An isoleucine on a helix of the target sits at the center of this site, with several binder side chains gathered around it. The target is a DksA/TraR C4-type zinc finger domain-containing protein from the Parcubacteria group, and the binder is a 118-residue nanobody. All structures and outcomes here are computational predictions, untested by experiment.

Target sequence: MSHLSEKELQNLKEQLEKEAGEIESRAEVNKRSPEFGSDTETDFSEEADEAEEQSNQLGVQQALKERLADIELALDKMTRGEYGKCEKCGMDIEIEVLQINPESRLCKACKAV

Starting nanobody: EVQLVESGGGLVQPGGSLTLSCAASGFTFSLDGMAWYRQAPGKKRELVAGISIFGVTVYMDSVKGRFTISRDNAKNSVYLQMNSLRAEDTAVYYCAALSWSPDGPDYWGQGTLVTVSS

Predicted structure:
Amino acid sequence: MSHLSEKELQNLKEQLEKEAGEIESRAEVNKRSPEFGSDTETDFSEEADEAEEQSNQLGVQQALKERLADIELALDKMTRGEYGKCEKCGMDIEIEVLQINPESRLCKACKAV
Amino acid sequence: EVQLVESGGGLVQPGGSLTLSCAASGFTFSLDGMAWYRQAPGKKRELVAGISIFGVTVYMDSVKGRFTISRDNAKNSVYLQMNSLRAEDTAVYYCAALSWSPDGPDYWGQGTLVTVSS
């Protein structure tokens, strides 16, 4: 049973849903788009900067996918009455942590360790 | 590289006001919540104010009604307006980007000193 009121849970659910939509939109924009038969991969005079930028974009996409998975997990936890419990110690996650990052899985103490 | 650079600290008299600014650079599309923390000598770092990616704010009890956190995504900046300052607000103030991920790093600025003294 959550330490959160029904109104607090509804507000956090709405936050999670809005975040998921925003992240999905950013993932579509940041999606790597391969070009046909580009010769840029064979030109090594300035390829290091381009390769670094492509690598950074892939890292951003992976982070967005992982965050979306945590949002979906948080929403699933809400359906099961398990939302707001620290996965490491089982204690309640502080409301201020959830208000900042509603998909948080750890309390302050466990995150710091 | 993500960098958080605080500014706006200084010496102020009790009852005075300061605005702290935090400029983010590097990874400008962070979806992390942002926060201001403070640490007085000999004390643990404590959350002062936080703001979600949608502008939902949280404050520690002792600063409610006196401090206001805001963010400007166009400038990649976070602000802390501090009014009615008290001696107990003396601390180094840190801007933080707080990772939602259990394994992800938080990013911290180097801090800006606020001294409230007569």
């Amino acid at each position: 049973m959550s330490h959160l009121s029904e109104k607090e849970l509804q507000n956090l659910k709405e936050q999670l849903e809005k975040e998921a939509g925003e992240i999905e939109s950013r993932a579509e924009v940041n999606k790597r788009s391969p070009e046909f038969g580009s010769d840029t991969e064979t030109d090594f005079s300035e390829e290091a900067d381009e390769a670094e930028e492509q690598s950074n974009q892939l890292g951003v996409q992976q982070a967005l996918k992982e965050r979306l998975a945590d949002i979906e997990l948080a929403l699933d936890k809400m359906t099961r009455g398990e939302y707001g419990k620290c996965e490491k110690c089982g204690m309640d996650i502080e409301i201020e942590v959830l208000q900042i990052n509603p998909e948080s899985r750890l309390c302050k103490a466990c995150k710091a360790v | 590289e993500v960098q958080l650079v605080e500014s706006g600290g200084g010496l102020v008299q009790p009852g005075g006001s300061l605005t702290l600014s935090c400029a983010a650079s590097g990874f400008t599309f962070s979806l992390d919540g942002m926060a201001w923390y403070r640490q007085a000598p000999g004390k643990k770092r404590e959350l002062v104010a936080g703001i979600s990616i949608f502008g939902v704010t949280v404050y520690m009890d002792s600063v409610k009604g006196r401090f206001t956190i805001s963010r400007d995504n166009a400038k990649n900046s976070v602000y802390l307006q501090m009014n009615s300052l008290r001696a107990e607000d003396t601390a180094v103030y840190y801007c933080a980007a707080l990772s939602w991920s259990p394994d992800g790093p938080d990013y911290w600025g180097q801090g800006t000193l606020v001294t409230v003294s007569s």

That isoleucine is target I100. Numbering is sequential along each chain, not an antibody scheme. Substitutions are always in the binder, and each variant is compared with the parent, the best design so far.

### Variant 1: S52G+S99A

In CDR2, S52 grazes target Q15, Q99 and I100, while the S99 backbone in CDR3 hydrogen-bonds to target K111. The pair is classed as affinity-neutral in the prediction, so the parent stays. G52 brushes only target I100, and A99 keeps the bond, which needs no particular side chain.

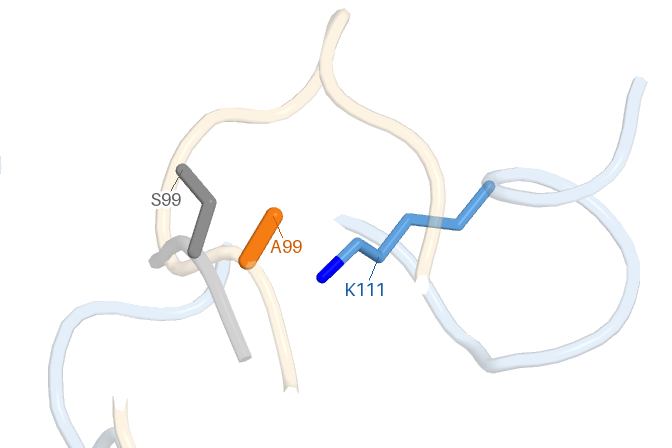
S99A beside target K111, with the old side chain gray, the new one orange and the target blue. Here and below, any dashes link polar atoms that lie close in one sampled model; only those that persist from model to model count as bonds in the text.

### Variant 2: V56N+S99H

V56 in CDR2 rests against target Q15, and S99 bonds to target K111. With both substitutions in place, the target is predicted to be engaged better, and this becomes the parent. Both contacts survive, N56 adds a hydrogen bond to target K18, and the binder's G104 backbone gains one to K111. An amide plausibly suits this polar patch, but neither substitution is isolated.

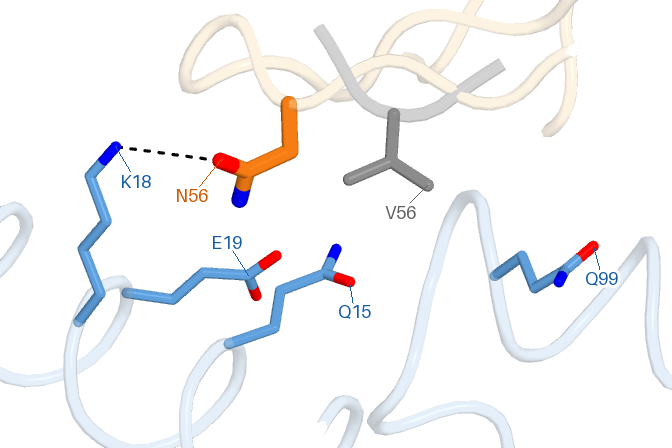
V56N with target Q15, K18, E19 and Q99.

### Variant 3: D106E

D106 in CDR3 forms a salt bridge with target K111. With glutamate there, the modelled binder holds the target more loosely, and the parent stays. E106 hardly contacts the lysine. The charge is identical, so the extra methylene probably misplaces the carboxylate.

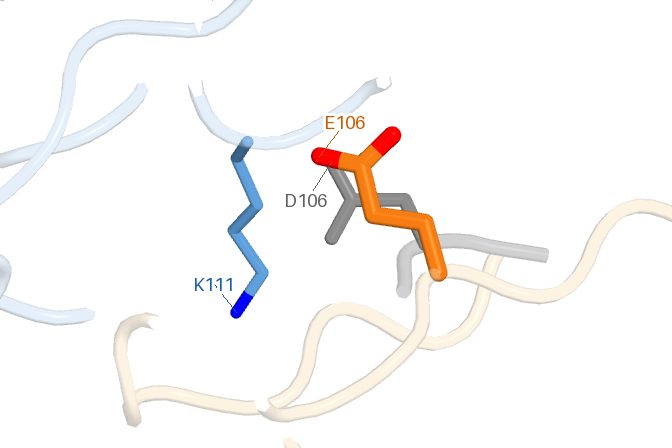
D106E with target K111.

### Variant 4: T28R+I51L

T28 in CDR1 has no consistent contact, and I51 in CDR2 skims target I100. The pair seems binding-neutral in the prediction and is dropped. R28 grazes target A63, and L51 still skims I100. Binder V58 gains packing against I100 while N56 loses its bond to target K18, perhaps an even trade.

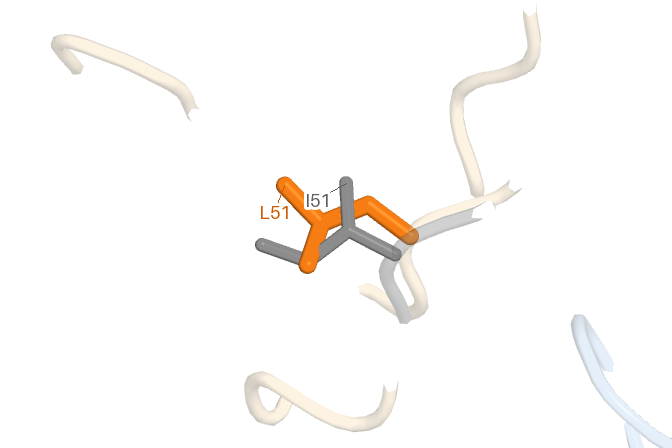
I51L, with no target residue near enough to draw.

### Variant 5: G104W

G104 in CDR3 bonds to target K111 through its backbone. Once tryptophan is there, expected affinity is about unchanged, so the parent stays. W104 keeps the bond, suggesting room for bulk. Binder V58 gains packing on target I100 and binder S101 a backbone bond to K111, but N56 lets go of target K18.

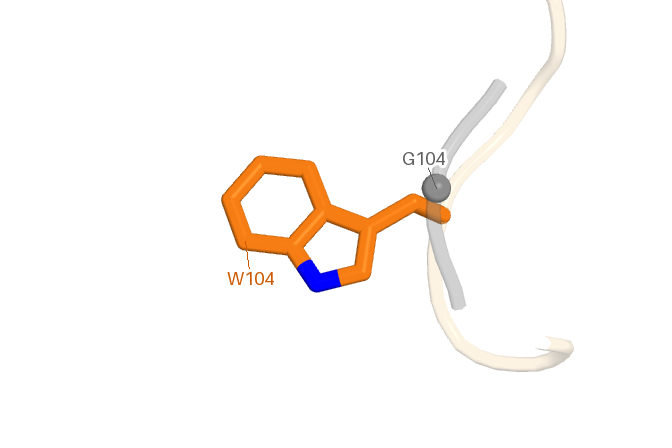
G104W, with no target residue within drawing distance.

### Variant 6: H99A+P105F

In CDR3, the H99 backbone bonds to target K111, which P105 brushes. The computed classification is affinity-neutral, and neither substitution is kept. The A99 backbone bonds to target N101 and K111, F105 finds no lasting contact, and binder G104 loses its K111 bond. The histidine ring appears dispensable.

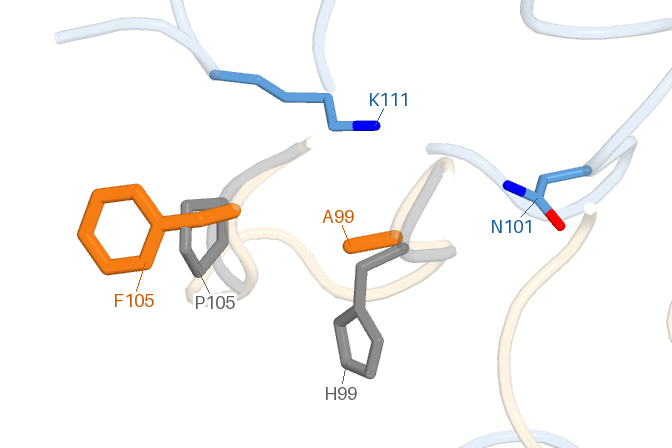
H99A+P105F with target N101 and K111.

### Variant 7: I53S+G104I

I53 in CDR2 lies against target R67, and G104 bonds to target K111. This variant is predicted to engage the target better than the parent, and replaces it.

S53 hydrogen-bonds to R67, and I104 keeps the backbone bond. Elsewhere in the binder, F54 now packs against R67, V58 against target I100, and the S101 backbone bonds to K111, while N56 loses target K18. A smaller residue at 53 may let F54 approach the arginine, though the credit belongs to the pair.

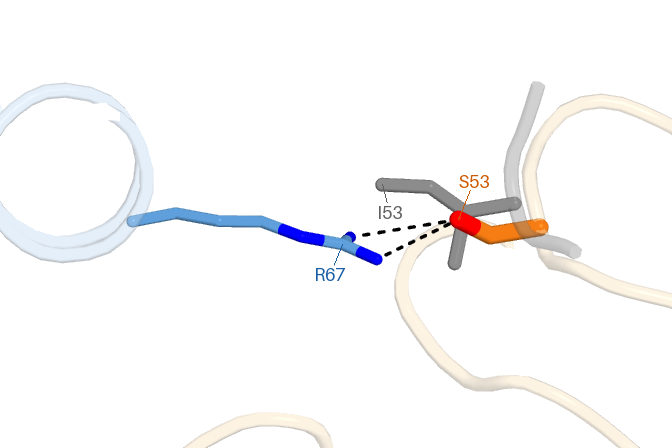
I53S with target R67.

### Variant 8: S52G

S52 lightly touches target Q15 and I100. With glycine there, the binder is predicted to bind more tightly, making this the parent.

G52 merely grazes I100, but binder N56 gains hydrogen bonds to the backbone of target Q99 and I100. Removing the side chain may let CDR2 settle against the end of that helix. Since S52G+S99A is neutral in variant 1, the benefit apparently depends on the surrounding sequence.

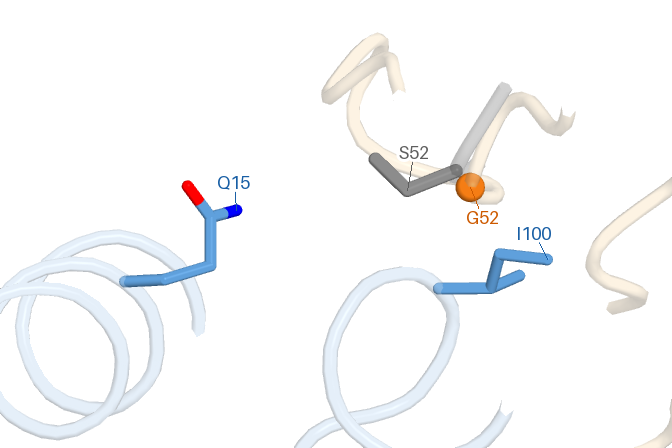
S52G with target Q15 and I100.

### Variant 9: V58K+P105N

V58 in CDR2 sits against target Q99 and I100, and P105 brushes target K111. The pair seems to hurt predicted binding and is dropped. K58 packs against and hydrogen-bonds to Q99 but leaves I100, while N105 stays marginal. Lost hydrophobic contact is a plausible cause.

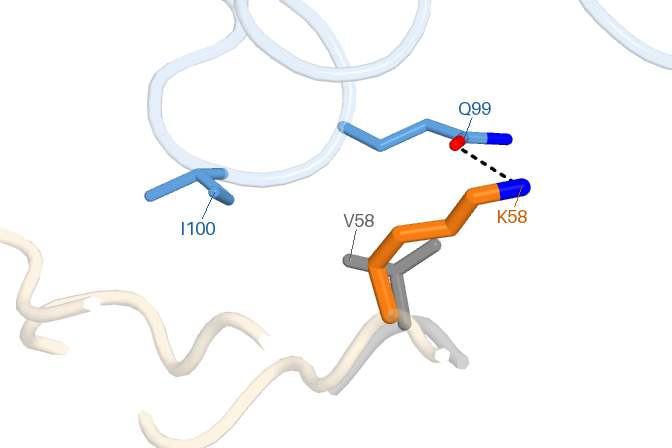
V58K with target Q99 and I100.

### Variant 10: G50I+D106Q

G50 in CDR2 skims target I100, while D106 packs against target K111 and forms the salt bridge. Once both are replaced, expected affinity is far lower, and the parent stays. No reliable binding arrangement emerges. Crowding at 50, the lost charge at 106, or both could be responsible.

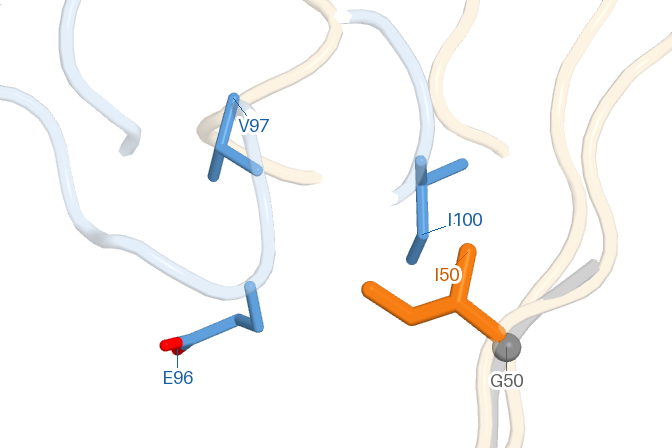
G50I overlaid on the parent's pose, with target E96, V97 and I100.

### Variant 11: G33A+F54N

G33 in CDR1 grazes target I100 and N101, and F54 in CDR2 covers target E19, E22, I23 and R67. The prediction classes the pair as affinity-reducing, so it is dropped. The binder docks differently, with N54 bonding to the backbone of target Q99 and A33 keeping glycine's light contacts. A small amide probably cannot replace the ring's broad packing.

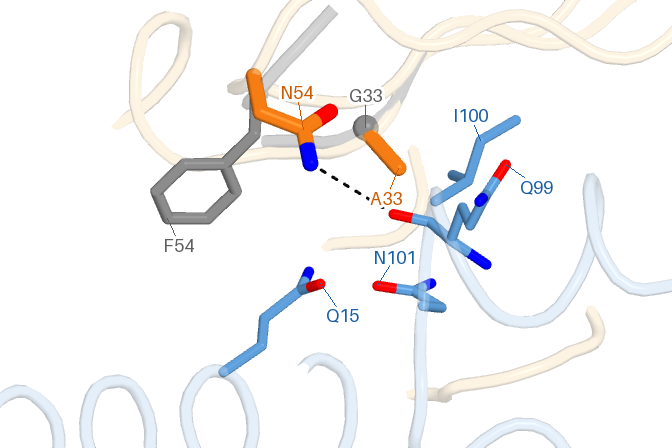
G33A+F54N with target Q15, Q99, I100 and N101, the parent overlaid on the variant's pose.

### Variant 12: G50L

G50 only just reaches target I100. With leucine in place, modelled engagement is far worse, and the parent stays. L50 gains no real packing, and the binder shifts: its framework Y37 and R45 reach target K111 and V113, while its L47, F54 and N56 lose packing on target E96, R67 and Q15, respectively. This single substitution suggests that position 50 has no room for bulk.

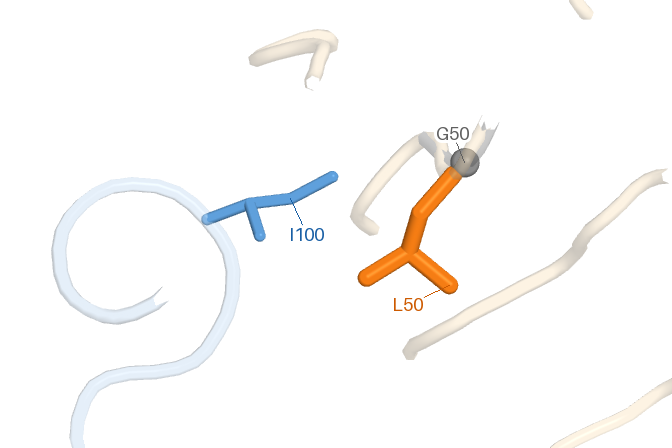
G50L with target I100, the parent overlaid on the variant's pose.

### Variant 13: S53M+D106S

S53 hydrogen-bonds to target R67, and D106 pairs with target K111. This variant is predicted to bind far more loosely and is dropped. In a shifted pose, M53 lies against target E19 and E22, S106 has no stable partner, and binder F54 loses target I23 and R67. Giving up polar contacts on both loops probably lets the binder slide.

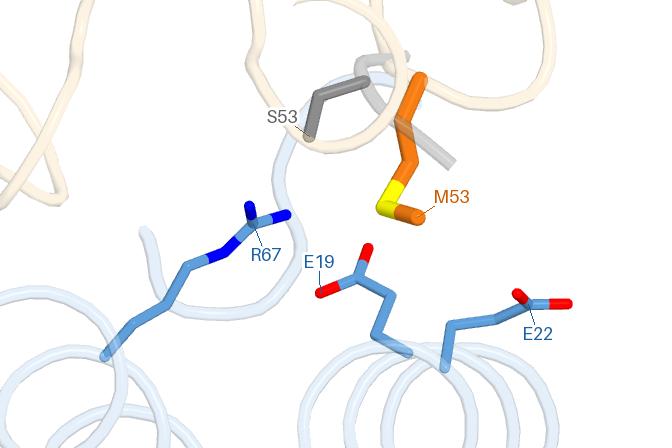
S53M with target E19, E22 and R67.

### Variant 14: V58L

V58 nestles against target Q99 and I100. Leucine seems to hurt predicted binding badly, so valine stays. L58 keeps I100 and trades Q99 for target E96. Valine's compact shape may fit better, but the contacts do not explain so large a loss.

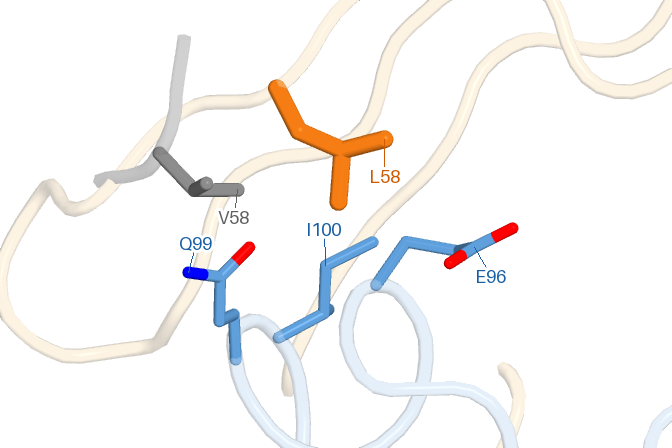
V58L with target E96, Q99 and I100.

### Variant 15: G50I+L98H

G50 skims target I100, while L98 in CDR3 packs against it and makes a backbone bond to target N101. With both substitutions in the sequence, computed affinity is far lower, and the parent stays. The binder cannot be placed with confidence. Every bulky residue tried at 50 accompanies a large loss, so the part played by L98H is unclear.

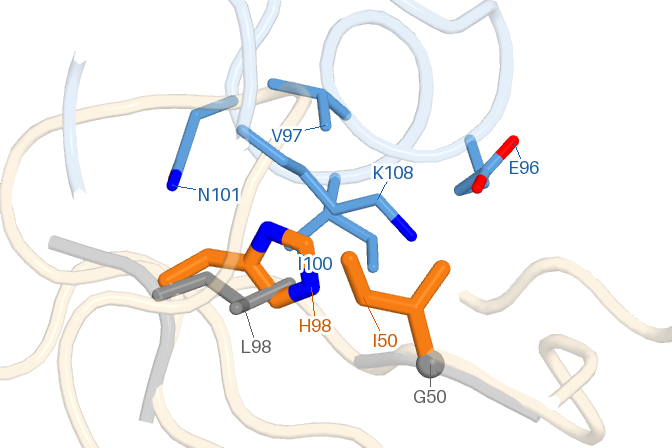
G50I+L98H overlaid on the parent's pose, with target E96, V97, I100, N101 and K108.

### Variant 16: S101G+P105R

In CDR3, the S101 backbone bonds to target K111, which P105 brushes. The predicted classification is affinity-neutral, and the pair is not kept. G101 loses the bond, and R105 grazes target A112. Binder W100 gives up target D70, N101 and E103 and gains A63, suggesting this loop can rearrange at little cost.

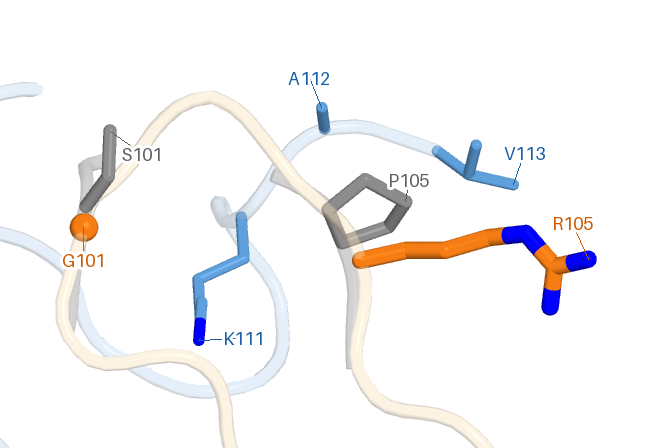
S101G+P105R with target K111, A112 and V113.

### Variant 17: S53A+H99S

S53 bonds to target R67, and the H99 backbone to target K111. The target is predicted to be engaged about as well as by the parent, which stays. S99 keeps its bond, A53 only grazes R67, and binder S101 loses its K111 bond. Small size may matter more at 53 than the hydroxyl.

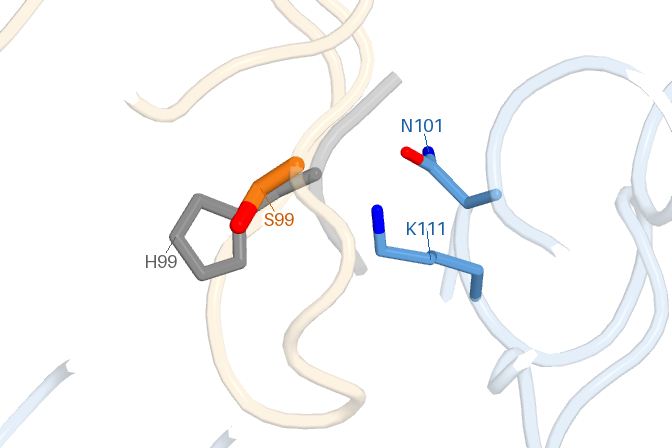
H99S with target N101 and K111.

### What the target favors

The best design is variant 8, which carries S52G+I53S+V56N+S99H+G104I. It is predicted to bind far better than the start, with a confidently modelled interface.

Final nanobody: EVQLVESGGGLVQPGGSLTLSCAASGFTFSLDGMAWYRQAPGKKRELVAGIGSFGNTVYMDSVKGRFTISRDNAKNSVYLQMNSLRAEDTAVYYCAALHWSPDIPDYWGQGTLVTVSS

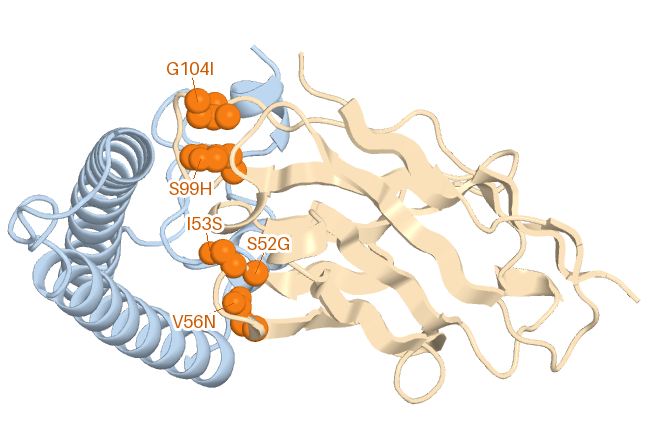
The final complex, with the target pale blue, the binder pale orange and side chains that differ from the start as orange spheres.

The predictions favor close hydrophobic packing around target I100, supplied by binder V58 and L98, with glycine at 50. Elsewhere in CDR2 they favor the combination of glycine at 52, a small residue at 53, phenylalanine at 54 spanning target E19, E22, I23 and R67, and asparagine at 56 reaching the target backbone.

In CDR3 they favor aspartate at 106 for target K111. That lysine's other bonds are to the binder backbone, which likely explains why 99 and 104 tolerate varied side chains. Binder W100 and P102 add packing, though neither is varied here.

The changes to avoid, by these predictions, are bulk at 50, loss of the ring at 54 (tested only in a pair), and even the conservative-looking V58L and D106E.